Binder mutations at the surface of an Acetobacteraceae transcriptional regulator

The binder covers an arginine-rich surface of a transcriptional regulator from Acetobacteraceae, formed largely by loops that also present aromatic rings and prolines.

Target sequence: MTDPVSPSRSSPTFTAAERNLIRRELGVRFGTSPRLADGIHLRTWRGGPQAGQPKLPVAVQSMVERGLMMVRPGPGPFARAFFTEAGLATLRRLAGERRGLDPAQYAHVRQELGLEKLNTEDVDAKA

Starting binder sequence: DSEEILELMKKLEKEFDDPEDRRLFRSFVRYLLRQIEDGDITEEEAIEDMYEFVEYYKEEKRRNQ

Backbone model:
């Protein structure tokens, strides 16, 4: 029986719900390719005891609690959720999985993460 | 419906003079369209959010002048 000694600092992975939200929010829809730099849009509770507070989908709240996303005010009245450095590292790992992020459907995300090599192969070609 | 929201977006986006702010507004509207399609909000709620976004932007611009 072998039990490899695992450091307590193993890299996090997204839950199934978090992956579903990521795929839904980062996929091309209505003619746009969402940018990680824009974050994930959030709405605000309009009424009730939470009026004026950001309305977090369960997966966004989960990622915030795990330190993978943070909520920040936007230029408008609506907050947005952004991946932290830990969240971006986790997203890069998801993109590297065999069935993580389909390269054809999420090429824009993979490029923003720096996972596609730039085709600027000759940086010192000439003056 | 969806076309009404997109037509309103095209009208309202002219209020944004910064190209990045305009792009972000368009991104927000397309997010609202997804919310409508998923049944999470009504068209009226989306329209209200669109106007709120624009009015906030205009008010912030006036304060910074």
């Amino acid at each position: 029986m072998t039990d490899p000694v695992s450091p307590s600092r193993s890299s996090p992975t997204f839950t199934a719900a978090e992956r579903n939200l990521i795929r839904r929010e980062l996929g091309v829809r209505f003619g746009t390719s969402p940018r990680l730099a824009d974050g994930i849009h959030l709405r605000t509770w309009r009424g009730g005891p939470q009026a004026g507070q950001p309305k977090l989908p369960v997966a966004v709240q989960s990622m915030v609690e795990r330190g993978l996303m943070m909520v920040r005010p936007g230029p408008g009245p609506f907050a947005r959720a952004f991946f932290t450095e830990a969240g971006l590292a986790t997203l890069r790992r998801l993109a590297g999985e065999r069935r993580g992020l389909d390269p054809a459907q999420y090429a824009h995300v993979r490029q923003e993460l720096g996972l596609e090599k730039l085709n600027t192969e000759d940086v010192d070609a000439k003056a | 419906d969806s076309e009404e929201i997109l037509e309103l977006m095209k009208k309202l986006e002219k209020e944004f003079d910064d190209p990045e702010d305009r792009r972000l507004f368009r991104s927000f509207v397309r997010y609202l369209l997804r919310q409508i399609e998923d049944g999470d909000i009504t068209e009226e709620e989306a329209i209200e959010d669109m106007y709120e976004f624009v009015e906030y932007y205009k008010e912030e611009k006036r304060r910074n002048q």

Binder helix 2 lies across target F30, D38 and H41, while helix 3 meets target R46 and P75 to F78. All structures and binding effects here are computed estimates that await experimental confirmation.

R34H is predicted to make binding weaker than in the starting design. In helix 2, histidine packs against target R24 and R29 and hydrogen-bonds to both, but gives up a salt bridge to target E25. That loss may outweigh the relief of repulsion from target R29.

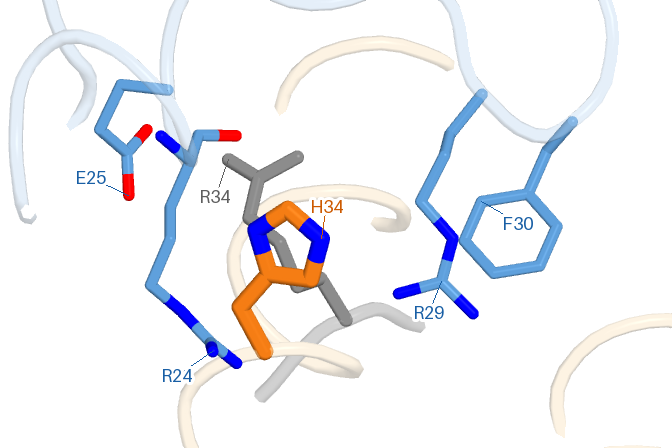
R34H, with the old side chain in gray, the new in orange, and target R24, E25, R29 and F30 in blue. Only one of the repeated predictions is pictured each time, with dashes for its possible hydrogen bonds; the description keeps to bonds found in a majority of the models.

If the binder is given R23Y, it is expected to bind worse. R23, in helix 2, lies against target R35 despite their like charges and pairs with target D38. Tyrosine cannot form that salt bridge, a plausible cause, although the mutant cannot be placed reliably on the target.

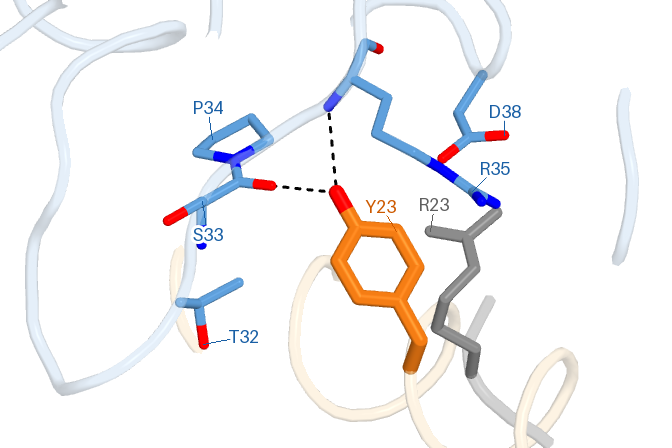
R23Y beside target P34, R35 and D38.

For the F28M mutant, the prediction is about the same binding. Methionine preserves this helix 2 position's packing against target H41 and F78, suggesting that a flexible nonpolar chain can stand in for the ring.

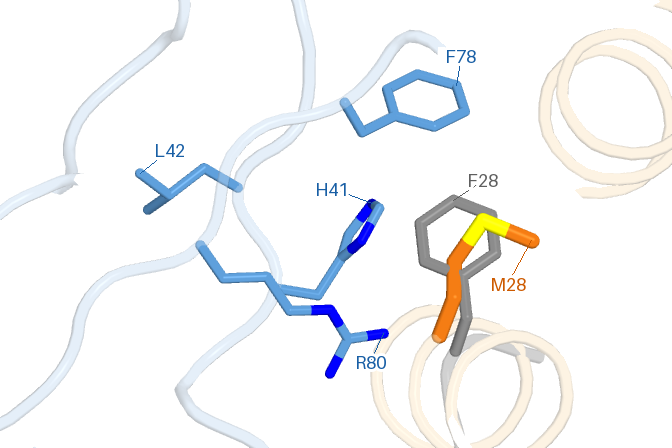
F28M with target H41, L42, F78 and R80.

The R23W mutant is modelled to associate far less readily than the starting design, and its bound arrangement is uncertain. Like tyrosine, tryptophan replaces the charged partner of target D38 with a bulky neutral ring, which may explain both results.

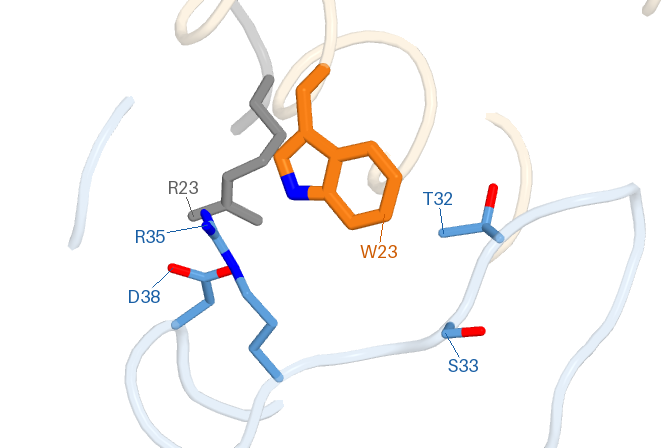
R23W beside target T32, R35 and D38.

The E52D mutant's predicted binding parallels that of the starting design. The shorter acid in helix 3 loses contact with target P77, stays against target F78 and gains a salt bridge to target R46, apparently an even exchange.

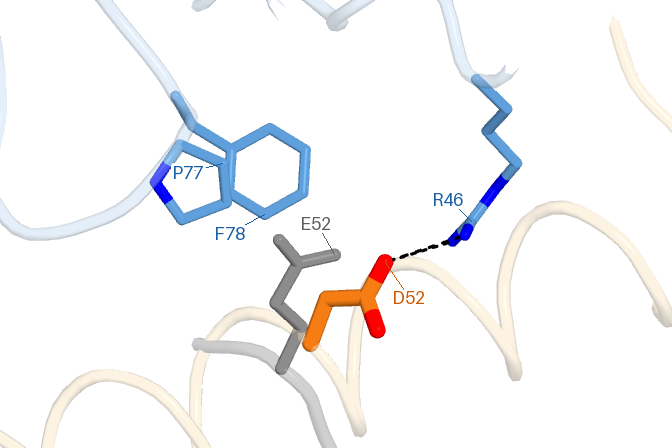
E52D with target R46, P77 and F78.

Together, L33F and I41V make computed binding much weaker. Originally, L33 in helix 2 rests on target F30, and I41 in the following loop on target R43. No dependable complex emerges for the mutant, so crowding by the larger ring cannot be distinguished from lost packing at the smaller valine.

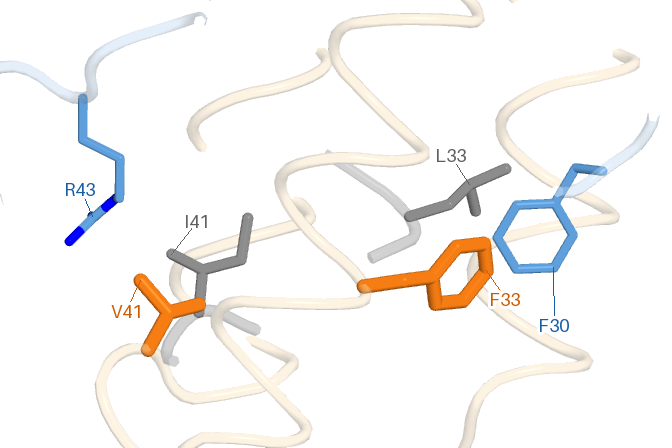
L33F and I41V with target F30 and R43.

Given L24T, the binder is expected to bind far worse. L24 in helix 2 fits against target D38, P75 and R80. The shorter, more polar threonine probably fills this space poorly, though the mutant's contacts are unresolved.

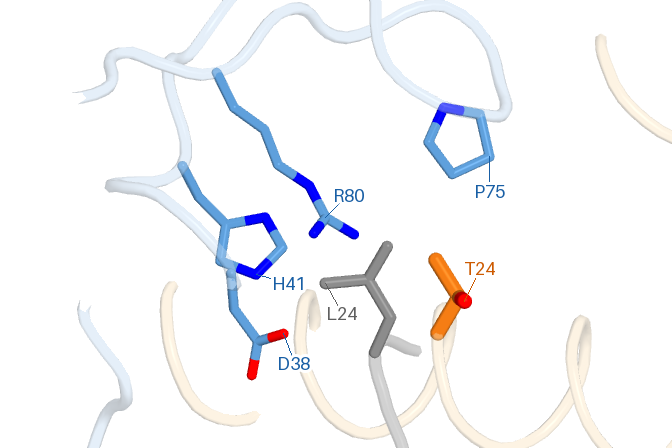
L24T among target D38, H41, P75 and R80.

With S27D, the predicted result is poorer binding. This helix 2 position keeps its hydrogen bond to target H41, but I41 and D49 lose their contacts with target R43 as Y31 and Q35 gain new ones. That rearrangement, or an added negative charge near target D38, could be responsible.

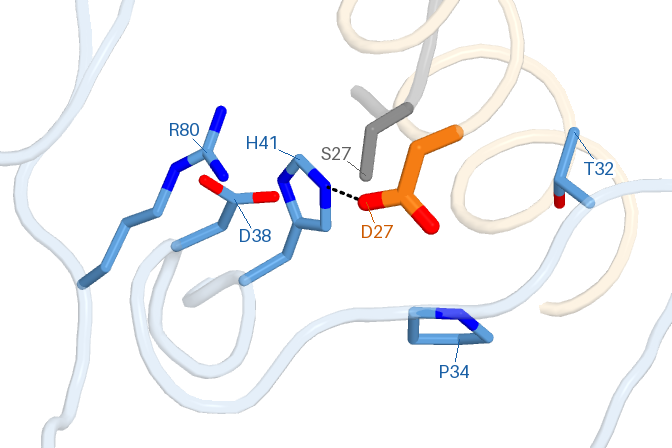
S27D near target D38, H41 and R80.

The R34F mutant is modelled to associate more readily than the starting design. Phenylalanine gives up the salt bridge to target E25, removes the like charge beside target R29, and packs against target R24, R29 and F30. Histidine also removed the charge, so the benefit probably involves a more hydrophobic ring that reaches target F30. R34F is carried forward.

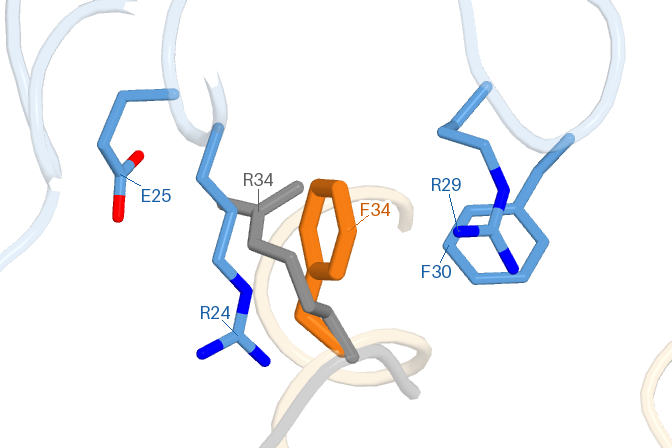
R34F with target R24, E25, R29 and F30.

In predicted binding, the L24S mutant falls far short of the best design so far. Leucine still leans on target R80 in the R34F background, whereas the serine mutant has no trustworthy placement. As with threonine, a small polar group seems unable to replace leucine's nonpolar bulk.

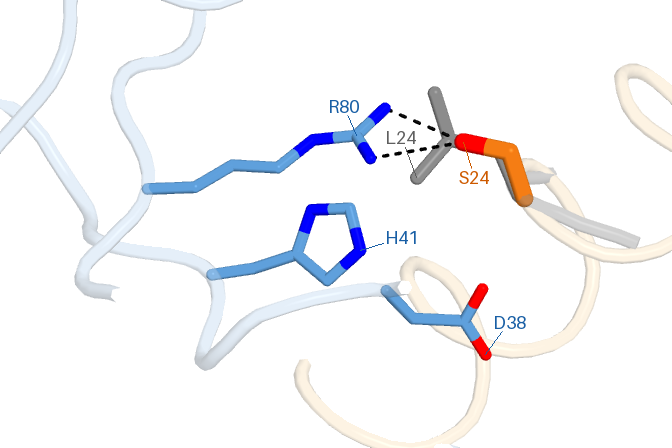
L24S among target D38, H41 and R80.

Y56H is predicted to weaken binding. In helix 3, tyrosine spans target P75, G76, P77 and F78, while histidine no longer reaches target F78. The smaller, more polar ring is presumably a poorer cover for this nonpolar patch.

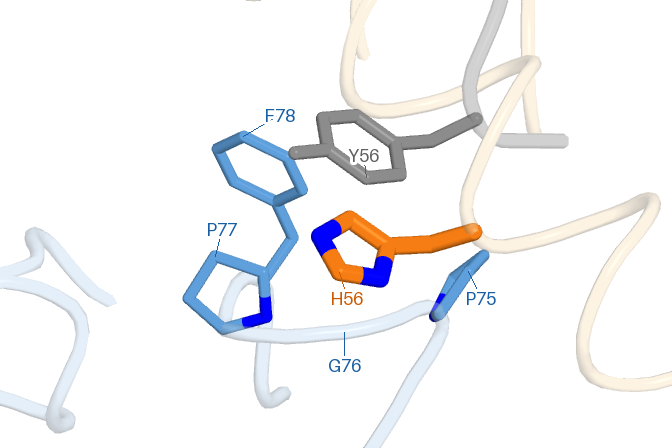
Y56H against target P75, G76, P77 and F78.

If the binder receives S27G and Y31M, both in helix 2, it is expected to bind better. Glycine gives up serine's contact with target D38 and its hydrogen bond to target H41. Methionine packs against target H41 and R43, where tyrosine contacted target H41 and L42 and hydrogen-bonded to the target R43 backbone. The L24 backbone gains a hydrogen bond to target H41, although E20 loses its salt bridge to target R35. Smaller side chains may let the helix settle closer, but neither mutation can be credited alone. Both are kept alongside R34F.

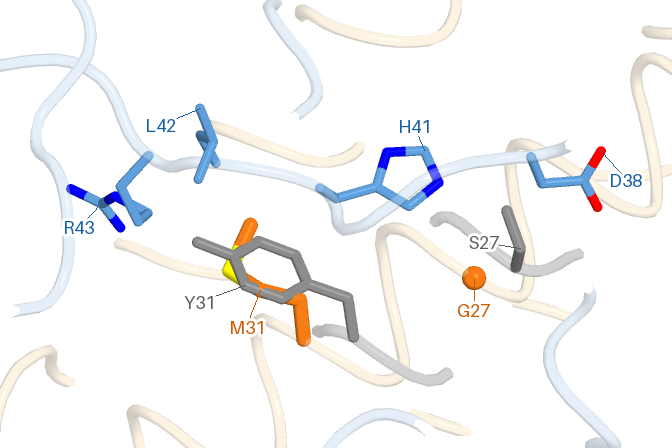
S27G and Y31M with target D38, H41, L42 and R43.

For R26Y combined with I41K, the prediction is worse binding. R26 in helix 2 only grazes target T32, and tyrosine finds no lasting partner. Loop position 41 shifts its marginal contact from target R43 to target R46. Target R43 trades its salt bridge with binder D49 for bridges with binder D38 and D40. Lysine may be unwelcome near these arginines, but the two mutations' effects cannot be separated.

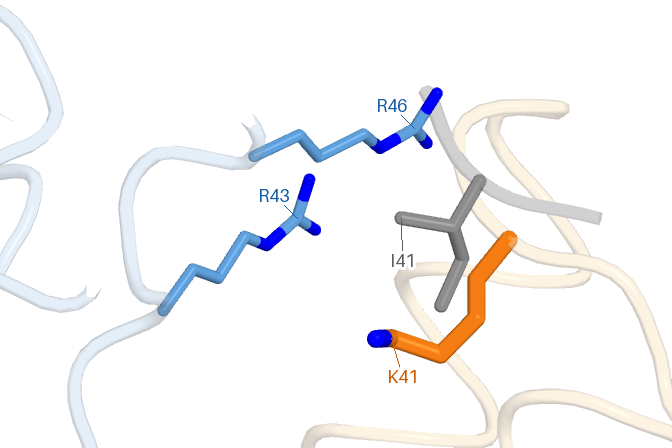
I41K near target R43 and R46.

The D40E mutant is modelled to associate more readily than the best design so far. Aspartate in this binder loop has no persistent target contact, and glutamate only brushes target R43. A longer reach toward positive charge might help, but the contacts do not clearly explain the gain. D40E is retained.

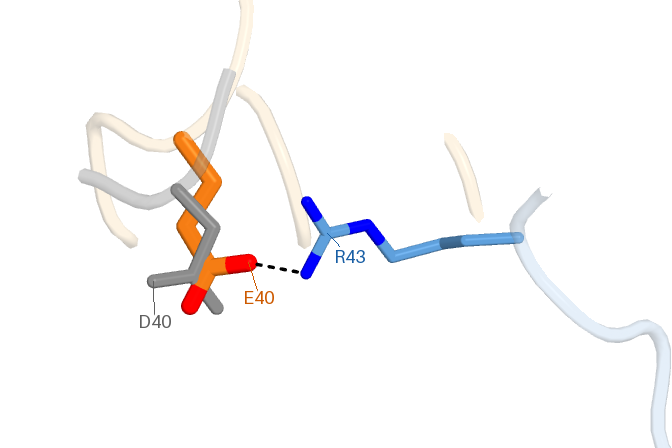
D40E near target R43.

On this updated background, Y56H again underperforms the best design so far in predicted binding. Of the target stretch from P75 to F78 that tyrosine covers, histidine holds only P77, and binder Y57 also loses target P75. This supports a preference for the larger ring.

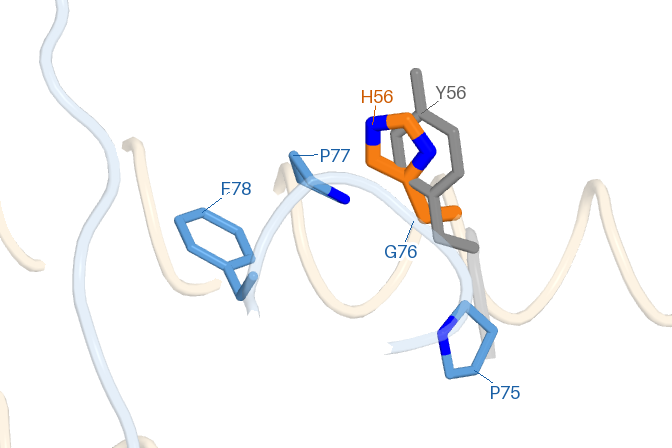
Y56H beside target P75 to F78.

R30A with D49Y leaves computed binding about the same. In helix 2, arginine hydrogen-bonds to the backbone of target R24, E25 and G27, whereas alanine simply packs against target R29 and F30. In helix 3, tyrosine replaces a salt bridge to target R46 with packing against target R43, R46 and F78, plus hydrogen bonds to target R43 and the target T44 backbone. Gains and losses may cancel, and neither mutation is kept.

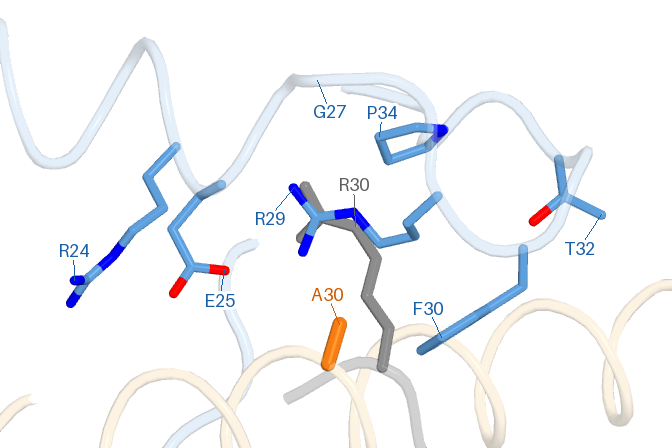
R30A with target R24, E25, G27, R29 and F30.

The best design overall carries S27G, Y31M, R34F and D40E. It has a confidently modelled interface and is predicted to bind far better than the starting design.

Final binder sequence: DSEEILELMKKLEKEFDDPEDRRLFRGFVRMLLFQIEDGEITEEEAIEDMYEFVEYYKEEKRRNQ

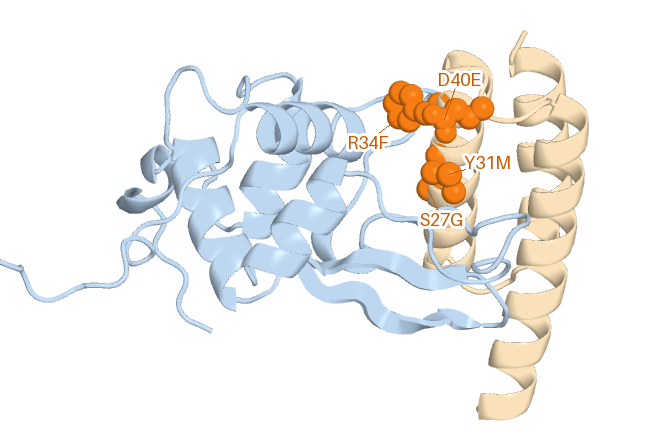
The final complex, with the target in pale blue, the binder in pale orange and side chains that differ from the start as orange spheres.

Against this target, the predictions favor nonpolar packing supported by complementary charges. On binder helix 2, they favor arginine at 23 facing target D38, leucine at 24 against target R80, and phenylalanine at 34 among target R24, R29 and F30. Around target H41, glycine at 27 and methionine at 31 are favored as a pair, while position 28 accepts phenylalanine or methionine. On helix 3, tyrosine at 56 is preferred for covering target P75 to F78. In the final model, binder E37, D38 and D49 pair with target R29, R24 and R46, respectively, and glutamate is favored over aspartate at loop position 40.

The predictions argue against aromatic rings at binder position 23, small polar residues at 24, aspartate at 27 and histidine at 34 or 56. They also disfavor L33F with I41V and R26Y with I41K, although these are assessed only as pairs.